Scientist: Which surface of the target does the binder cover?

Colleague: A patch of strands and loops on SAGA-associated factor 29 from Strongyloidea, with acidic side chains alongside several tyrosines. The structures and binding changes we discuss all come from computation, with nothing measured.

Scientist: The target sequence, possibly a single domain, is: MLKGYHYILGSFNCFIFLALQGTTLPLWVGGVDGFPPPFVGAISVPETLPLKSGDSVAAYVDENWILAEVVAVSPTGRYDVKDVDDEQKVRLTIARRRLIPLPKWRADPERDAHALFPLEAIVLALYPQTTCFYKGVVQRVPQLATDDYLVTFEDPSYSTGYSPPLPIPQRYVVTYKEIKGKNKSRSVATT

The starting binder, a nanobody numbered sequentially along its chain, is: QVQLQESGGGLVQAGGSLRLSCAASGTTRIPFLMGWYRQAPGKEREFVATISVLGDTDYADSVKGRFTISRDNAKNTVYLQMNSLKPEDTAVYYCAVTFKAYGASDGGFDYWGQGTQVTVSS

Computed backbone of the complex, before any changes:
């Protein structure tokens, strides 16, 4: 799915490309036993399930969750990924715990509502016009298979501390994950 | 690596105008927040203006109504249009950007330019 759009990401129309990709994720239409498998909507992808070349991920790099694509599994079981914004396609070697796989199928809200993040869920979602995932709260769950989520992002640039509700395709809404680290650094702009 | 280069500074008479530009190179990633700060001799660096990726702006009270921040995401460039300049606007102007979520940092900027001098003569 994302492979068909990577050469487009090498242009300066990254914003338009990402918006268009949100409407092309195929709909999950059911399986033998009825419960959606991993990679359908919000269904968890266990860390024990191997990712493979071509899989889209949110990758935690430099304290940001960036949109990336898996290139290879290294001999040590780590993953080589490429940043979708890096025209040089430099590989980054990332531990699996720093990757969140993106869904490969949209979930049908009528048939598989349990494969969607519920109202008020804390998520990571791709902020419009960026290629980064940020913490937000589900304001509206898709009601039709073609609907986006509405997500309110934590954003201090707004007086309420939150963005207005923003439409985010199912493809770009993933489970919230926090990577523990040294987050006590001061802003360098405070001098 | 991300590098910021300011341009458009210079000497201008009071009441005049200048337009600062700052291009981010070394990345095609669109910054979450871009801004301008300034530092006059003997003073601490002060906030001037910020603009979010979606175009929401904030200004220091001292420049509101006279300065306009804008950005061109396709060029990874932020601008500061400075009108009705006063001698007290004399400072080194720095652009700054961040790609980090606000919740992960205290709203700090990760990357800073080298600065461009703006001098307003009376």
């Amino acid at each position: 799915m994302l492979k068909g759009y990577h050469y487009i990401l090498g242009s300066f129309n990254c914003f338009i490309f990402l918006a268009l990709q949100g409407t092309t994720l195929p709909l999950w239409v059911g399986g033998v036993d009825g419960f959606p498998p991993p990679f359908v909507g919000a269904i968890s992808v266990p860390e024990t399930l191997p990712l493979k070349s071509g899989d889209s991920v949110a990758a935690y790099v430099d304290e940001n969750w960036i949109l990336a694509e898996v290139v290879a599994v290294s001999p040590t079981g780590r993953y080589d990924v490429k940043d979708v914004d890096d025209e040089q396609k430099v590989r980054l070697t990332i531990a699996r715990r720093r990757l969140i796989p993106l869904p490969k199928w949209r979930a049908d809200p009528e048939r598989d509502a349990h494969a969607l993040f519920p109202l008020e869920a804390i998520v990571l979602a791709l902020y419009p016009q960026t290629t980064c995932f940020y913490k937000g709260v589900v304001q509206r769950v898709p009601q039709l298979a073609t609907d986006d989520y509405l997500v309110t992002f934590e954003d201090p640039s707004y007086s309420t501390g939150y963005s207005p509700p923003l439409p985010i395709p199912q493809r770009y809404v993933v489970t919230y994950k926090e990577i523990k680290g040294k987050n006590k650094s001061r802003s360098v702009a405070t001098t | 690596q991300v590098q910021l280069q300011e341009s458009g500074g210079g000497l201008v008479q009071a009441g005049g105008s200048l337009r600062l530009s700052c291009a981010a190179s070394g990345t095609t990633r669109i910054p979450f927040l871009m801004g301008w700060y300034r530092q006059a001799p003997g003073k601490e660096r002060e906030f001037v203006a910020t603009i979010s990726v979606l175009g929401d702006t904030d200004y220091a009270d001292s420049v509101k109504g006279r300065f306009t921040i804008s950005r061109d995401n396709a060029k990874n460039t932020v601008y500061l249009q400075m009108n009705s300049l006063k001698p007290e606007d004399t400072a080194v102007y720095y652009c700054a950007v961040t790609f980090k979520a606000y919740g992960a940092s205290d709203g700090g900027f990760d990357y800073w330019g080298q600065g461009t001098q703006v001098t307003v003569s009376s």

The best design so far is our reference. Is a variant with L to Y at position 54 and Y to F at 102 likely to gain or lose affinity?

Colleague: Likely to lose a great deal. The binder's L54, in CDR2, rests against target Y127, Q129 and L166, while its Y102, in CDR3, lies on target P156 and S157. One site gains bulk and the other loses a hydroxyl, but the variant has no reliable pose to show which matters.

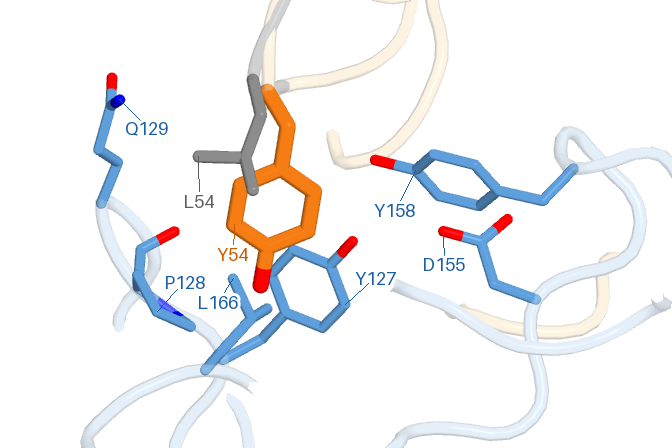
L to Y at 54 near target Y127, Q129 and L166, overlaid on the reference pose, with the old side chain gray, the new orange and target residues blue. The close-ups each come from a single predicted structure, whose polar contacts are dashed; only those that persist from model to model count as bonds in the text.

Scientist: What would you expect from R to M at 29 with L to Y at 54?

Colleague: Much weaker binding, probably. The binder's R29, in CDR1, forms salt bridges with target D83 and D85, hydrogen-bonds to T131 and lies against I66 and C132. Methionine is long but uncharged, so it cannot make those bridges. The placement is uncertain, and the tyrosine may share the blame.

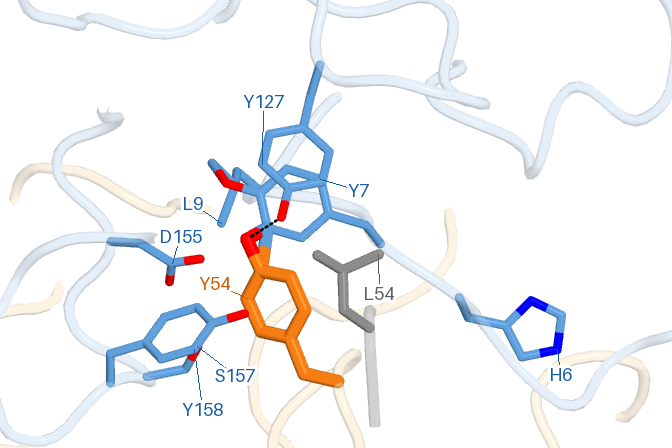
L to Y at 54, with target residues including Y7, Y127 and Y158.

Scientist: Can R to N at 29 with A to L at 104 be regarded as beneficial?

Colleague: No, it is predicted to be very detrimental. Asparagine lacks arginine's reach and charge, which plausibly costs the bridges to the target's aspartates. The binder's A104 has no lasting contact to lose, though leucine could disturb CDR3. No dependable complex emerges.

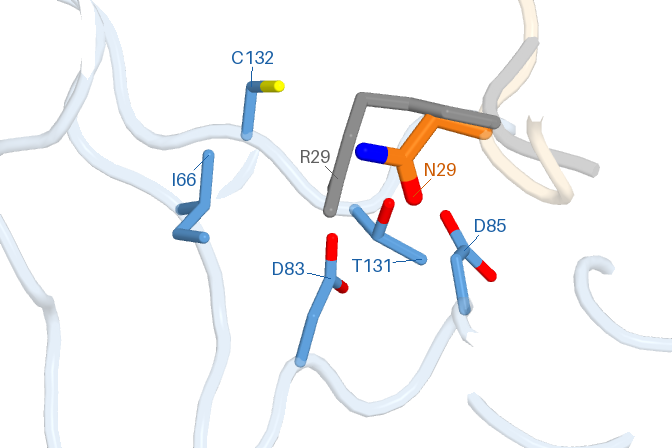
R to N at 29 near target D83, D85 and T131, overlaid on the reference pose.

Scientist: How does predicted affinity fare with L to M at 54 and G to N at 108?

Colleague: It likely falls steeply, and the pose is unresolved. Methionine stays hydrophobic but lacks leucine's branched shape. The binder's G108 only grazes target S187, yet replacing a glycine can restrict a loop, so either mutation could be responsible.

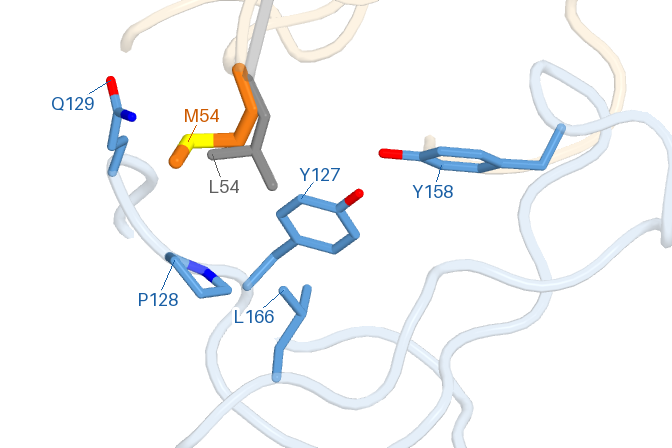
L to M at 54 near target Y127 and L166, overlaid on the reference pose.

Scientist: What should I expect from K to T at 100 and F to L at 109?

Colleague: Expect far weaker binding. The binder's K100 forms a salt bridge with target E63, which threonine cannot do. Its F109 only brushes target S187 to A189, but might support CDR3. Both explanations are inferences, since the variant cannot be placed reliably.

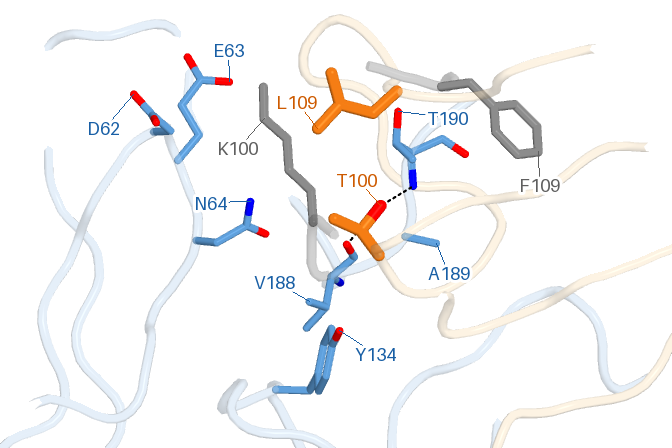
K to T at 100 and F to L at 109, with target E63, V188 and A189.

Scientist: Would L to H at 54 and K to N at 100 help?

Colleague: No, the prediction is a large loss, with no trustworthy pose. Histidine brings a polar ring to the site beside target L166, and asparagine removes the charge that pairs with target E63.

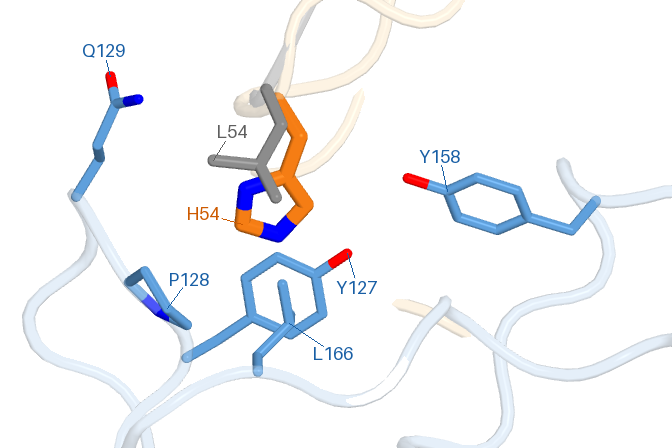
L to H at 54 near target Y127, Q129 and L166, overlaid on the reference pose.

Scientist: Gain or loss for F to N at 32 with A to L at 101?

Colleague: Likely a heavy loss. The binder's F32, in CDR1, nestles against target Y127, Y134 and D155, and its A101 also touches Y134. Asparagine gives up the aromatic surface, while leucine may crowd that tyrosine. The pose is too uncertain to check.

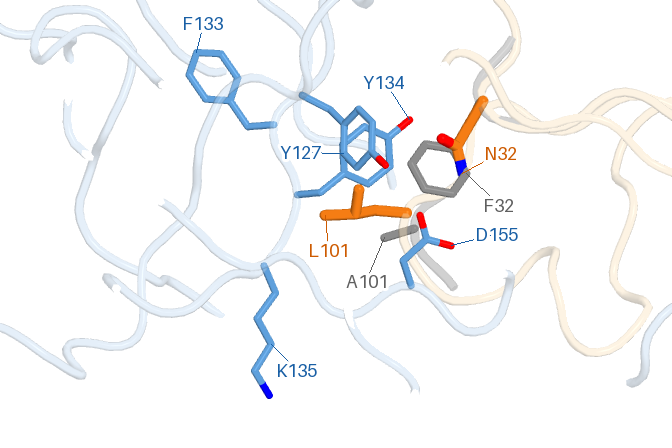
F to N at 32 and A to L at 101 near target Y127 and Y134, overlaid on the reference pose.

Scientist: What about F to K at 32 and Y to L at 102?

Colleague: Expect much weaker binding, with no settled pose. Lysine might seem to suit target D155, but it offers no ring to the neighbouring tyrosines. Leucine also removes the ring lying on target P156 and S157.

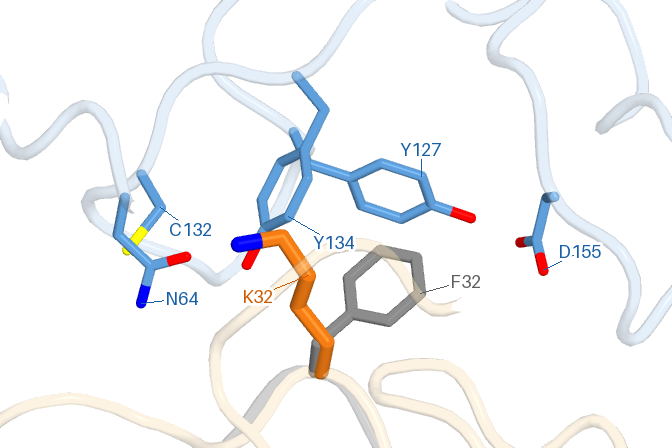
F to K at 32 near target Y127, Y134 and D155, overlaid on the reference pose.

Scientist: Is D to S at 56 with D to N at 58 beneficial?

Colleague: Yes, strongly so in the prediction, and this variant becomes the reference. In CDR2, D56 hydrogen-bonds to target Y158, while D58 has no stable contact. After a shift in pose, S56 still touches Y158, and both S56 and N58 hydrogen-bond to the backbone of target S157. Shedding negative charge near target E154 and D155 may also help, though the mutations' shares cannot be separated.

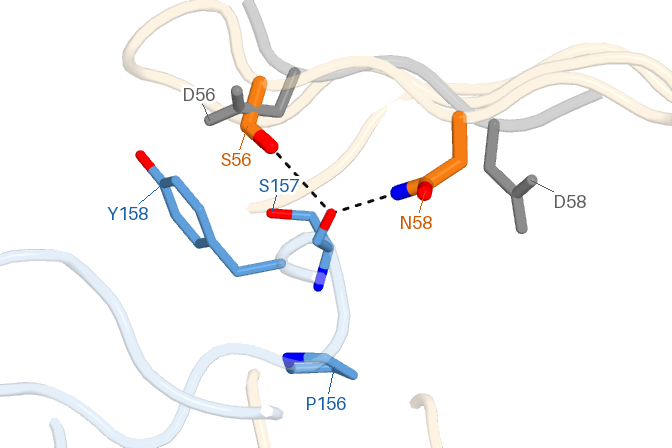
D to S at 56 and D to N at 58, with target P156, S157 and Y158.

Scientist: From there, how do you assess L to F at 54 and K to Y at 100?

Colleague: It is predicted to lose much of its affinity. Tyrosine ends the lysine's proximity to the like-charged target R186, but also forfeits the bridge to target E63. Phenylalanine may fit poorly in leucine's place. No credible pose is available to say.

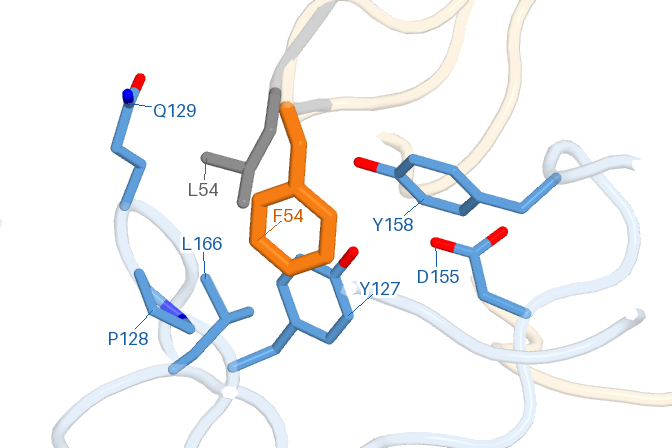
L to F at 54 near target Y127, Y158 and L166, overlaid on the reference pose.

Scientist: And what would R to K at 29 with L to M at 54 do?

Colleague: Probably weaken binding greatly, leaving the placement unclear. Lysine keeps the charge but lacks arginine's broad, flat end, which may be needed to span target D83 and D85. Methionine at 54 appears in an earlier losing variant too, so lysine cannot be singled out.

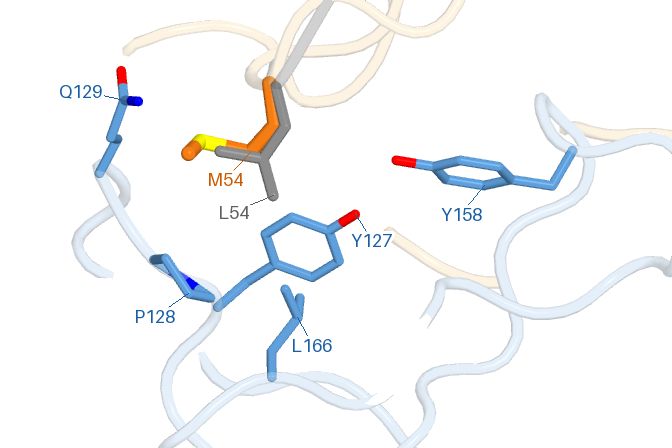
L to M at 54 near target P128, Q129 and L166, overlaid on the reference pose.

Scientist: Does L to P at 54 with G to R at 103 improve engagement?

Colleague: No, it is modelled as highly detrimental. The binder adopts a different pose, with P54 against target Y134 instead of Y127, Q129 and L166. Position 103 goes from skimming target R186 to skimming D62, so the arginine finds no firm partner. Proline may distort CDR2.

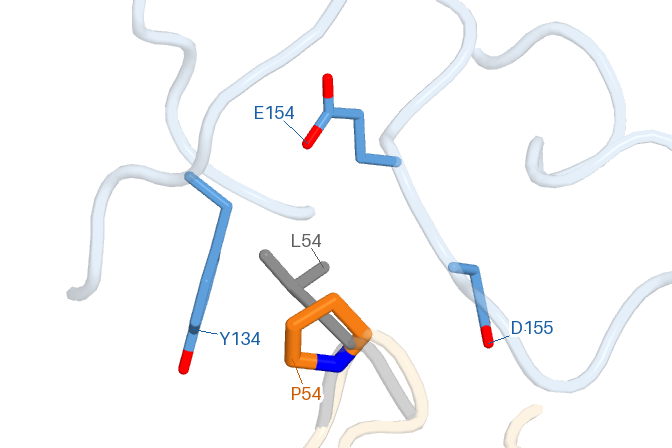
L to P at 54 near target Y134, E154 and D155, with the reference binder overlaid on the variant's pose.

Scientist: With N to R at 58 and F to I at 99, does the predicted affinity rise or fall?

Colleague: It is predicted to fall. R58 lies against target S157 and moves the backbone hydrogen bond to P156. Position 99 keeps its bond to target Y134, which uses the binder's backbone. As the pose shifts, binder L33 gains contact with target P156, and A101 trades its contact with target Y134 for a backbone bond to E63. However, the bonds from binder T28 to target D85 and binder N73 to target Q129 disappear, which may outweigh the gains.

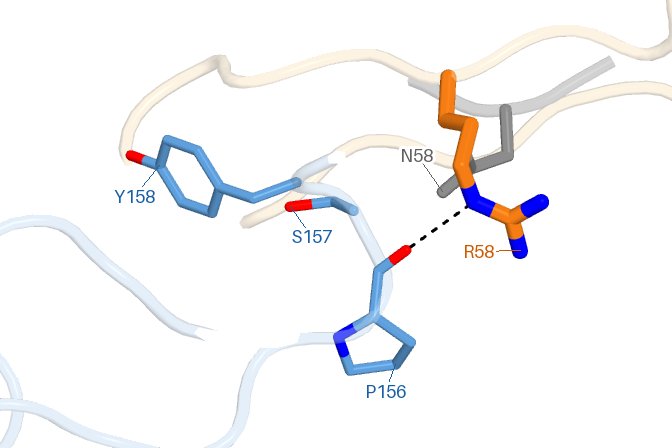
N to R at 58, with target P156, S157 and Y158.

Scientist: What do you anticipate for I to V at 30 and F to R at 32?

Colleague: Far weaker predicted binding, without a dependable pose. The binder's I30 only grazes target Q129 and T130. Arginine replaces the hydrophobic ring beside target Y127 and Y134, and like asparagine and lysine there, it may be too polar.

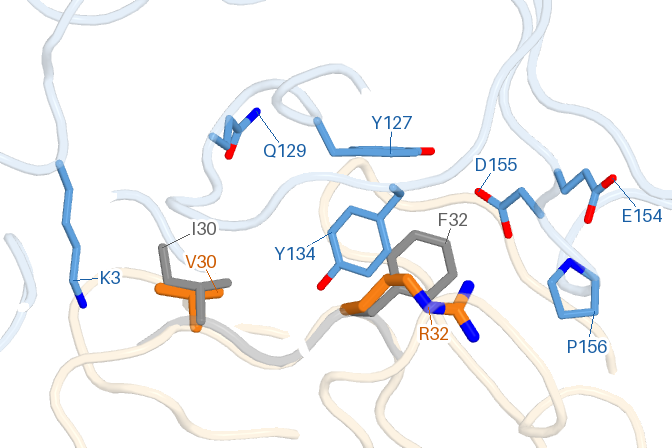
I to V at 30 and F to R at 32 near target Y127, Q129 and Y134, overlaid on the reference pose.

Scientist: Can S to Q at 56 with S to R at 105 be considered beneficial?

Colleague: Yes, it is predicted to help, and becomes the reference. The pose shifts, and Q56 gives up serine's backbone hydrogen bond but lies against both target S157 and Y158. Position 105, in CDR3, has no persistent contact before or after. Glutamine's longer reach may help, but the contacts do not fully explain the gain.

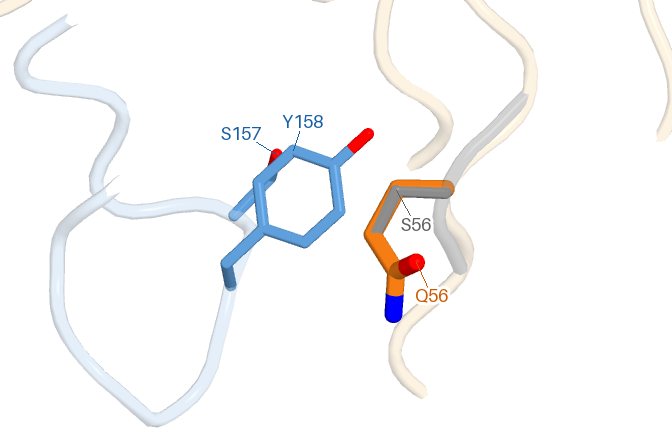
S to Q at 56, with target S157 and Y158.

Scientist: Which way does modelled affinity go with L to R at 54 and Y to R at 102?

Colleague: Likely sharply down, in a different pose. R54 keeps contact with target Y127 but leaves P128, Q129 and L166 for Y134 and the E154 backbone. R102 loses tyrosine's hydrogen bond to target E154 and bridges to D83 and D86 instead. New salt bridges apparently do not repay losing the original arrangement.

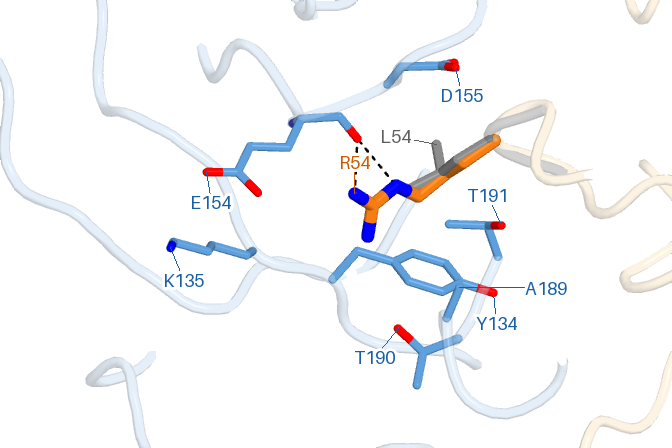
L to R at 54 near target Y134, E154 and D155, with the reference binder overlaid on the variant's pose.

Scientist: What would you expect from L to I at 33 and S to G at 52?

Colleague: Stronger binding, probably, so both are kept. The binder's L33, in CDR1, only brushes target S157, whereas I33 sits against P156 and S157. Position 52, in CDR2, stays marginal. The pose shifts, and binder Q56 gains hydrogen bonds to target D155 and S157. Glycine may make room for this, though neither mutation is tested alone.

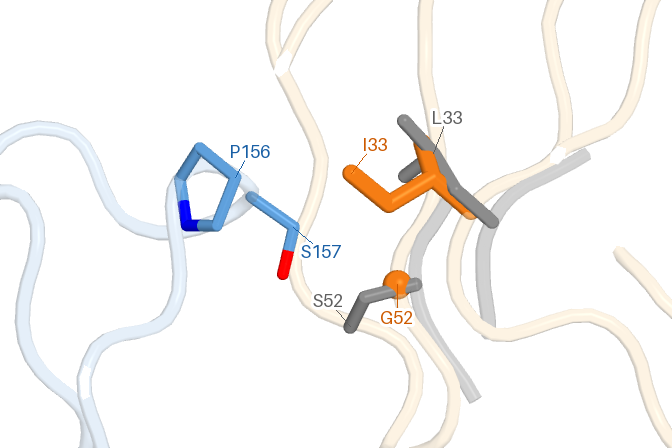
L to I at 33 and S to G at 52, with target P156 and S157.

Scientist: Which design is best overall?

Colleague: That last variant, carrying I33, G52, Q56, N58 and R105. Its interface is confidently modelled, and it is predicted to bind far better than the start.

Its sequence is: QVQLQESGGGLVQAGGSLRLSCAASGTTRIPFIMGWYRQAPGKEREFVATIGVLGQTNYADSVKGRFTISRDNAKNTVYLQMNSLKPEDTAVYYCAVTFKAYGARDGGFDYWGQGTQVTVSS

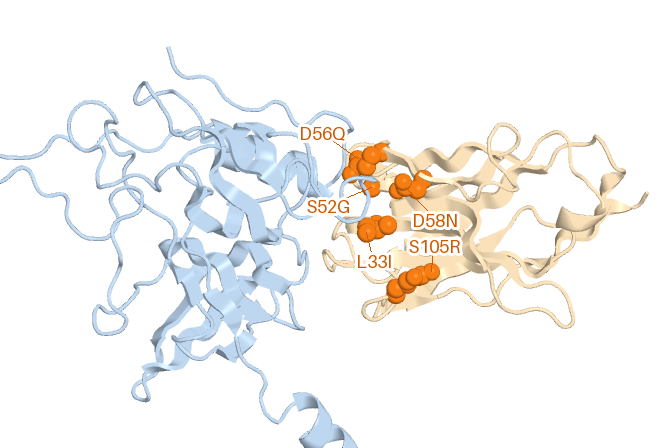
The final complex, with the target pale blue, the binder pale orange and side chains that differ from the start as orange spheres.

Scientist: So what does this target want from a binder?

Colleague: The predictions favor keeping arginine at binder position 29 for target D83 and D85, and lysine at 100 for target E63. They favor phenylalanine at 32 between target Y127 and Y134, leucine at 54 against target Y127, Q129 and L166, and a small alanine at 101. Binder T28, V53, N73 and the backbone of F99 add support.

The predicted gains centre on the target's D155 to Y158 loop, with neutral hydrogen-bonding side chains at 56 and 58 and isoleucine at 33. The predictions argue against aspartates at 56 and 58, arginine at 58, polar residues at 32, and replacing R29, L54, K100 or Y102, even conservatively. Because every variant pairs mutations, each preference remains an inference.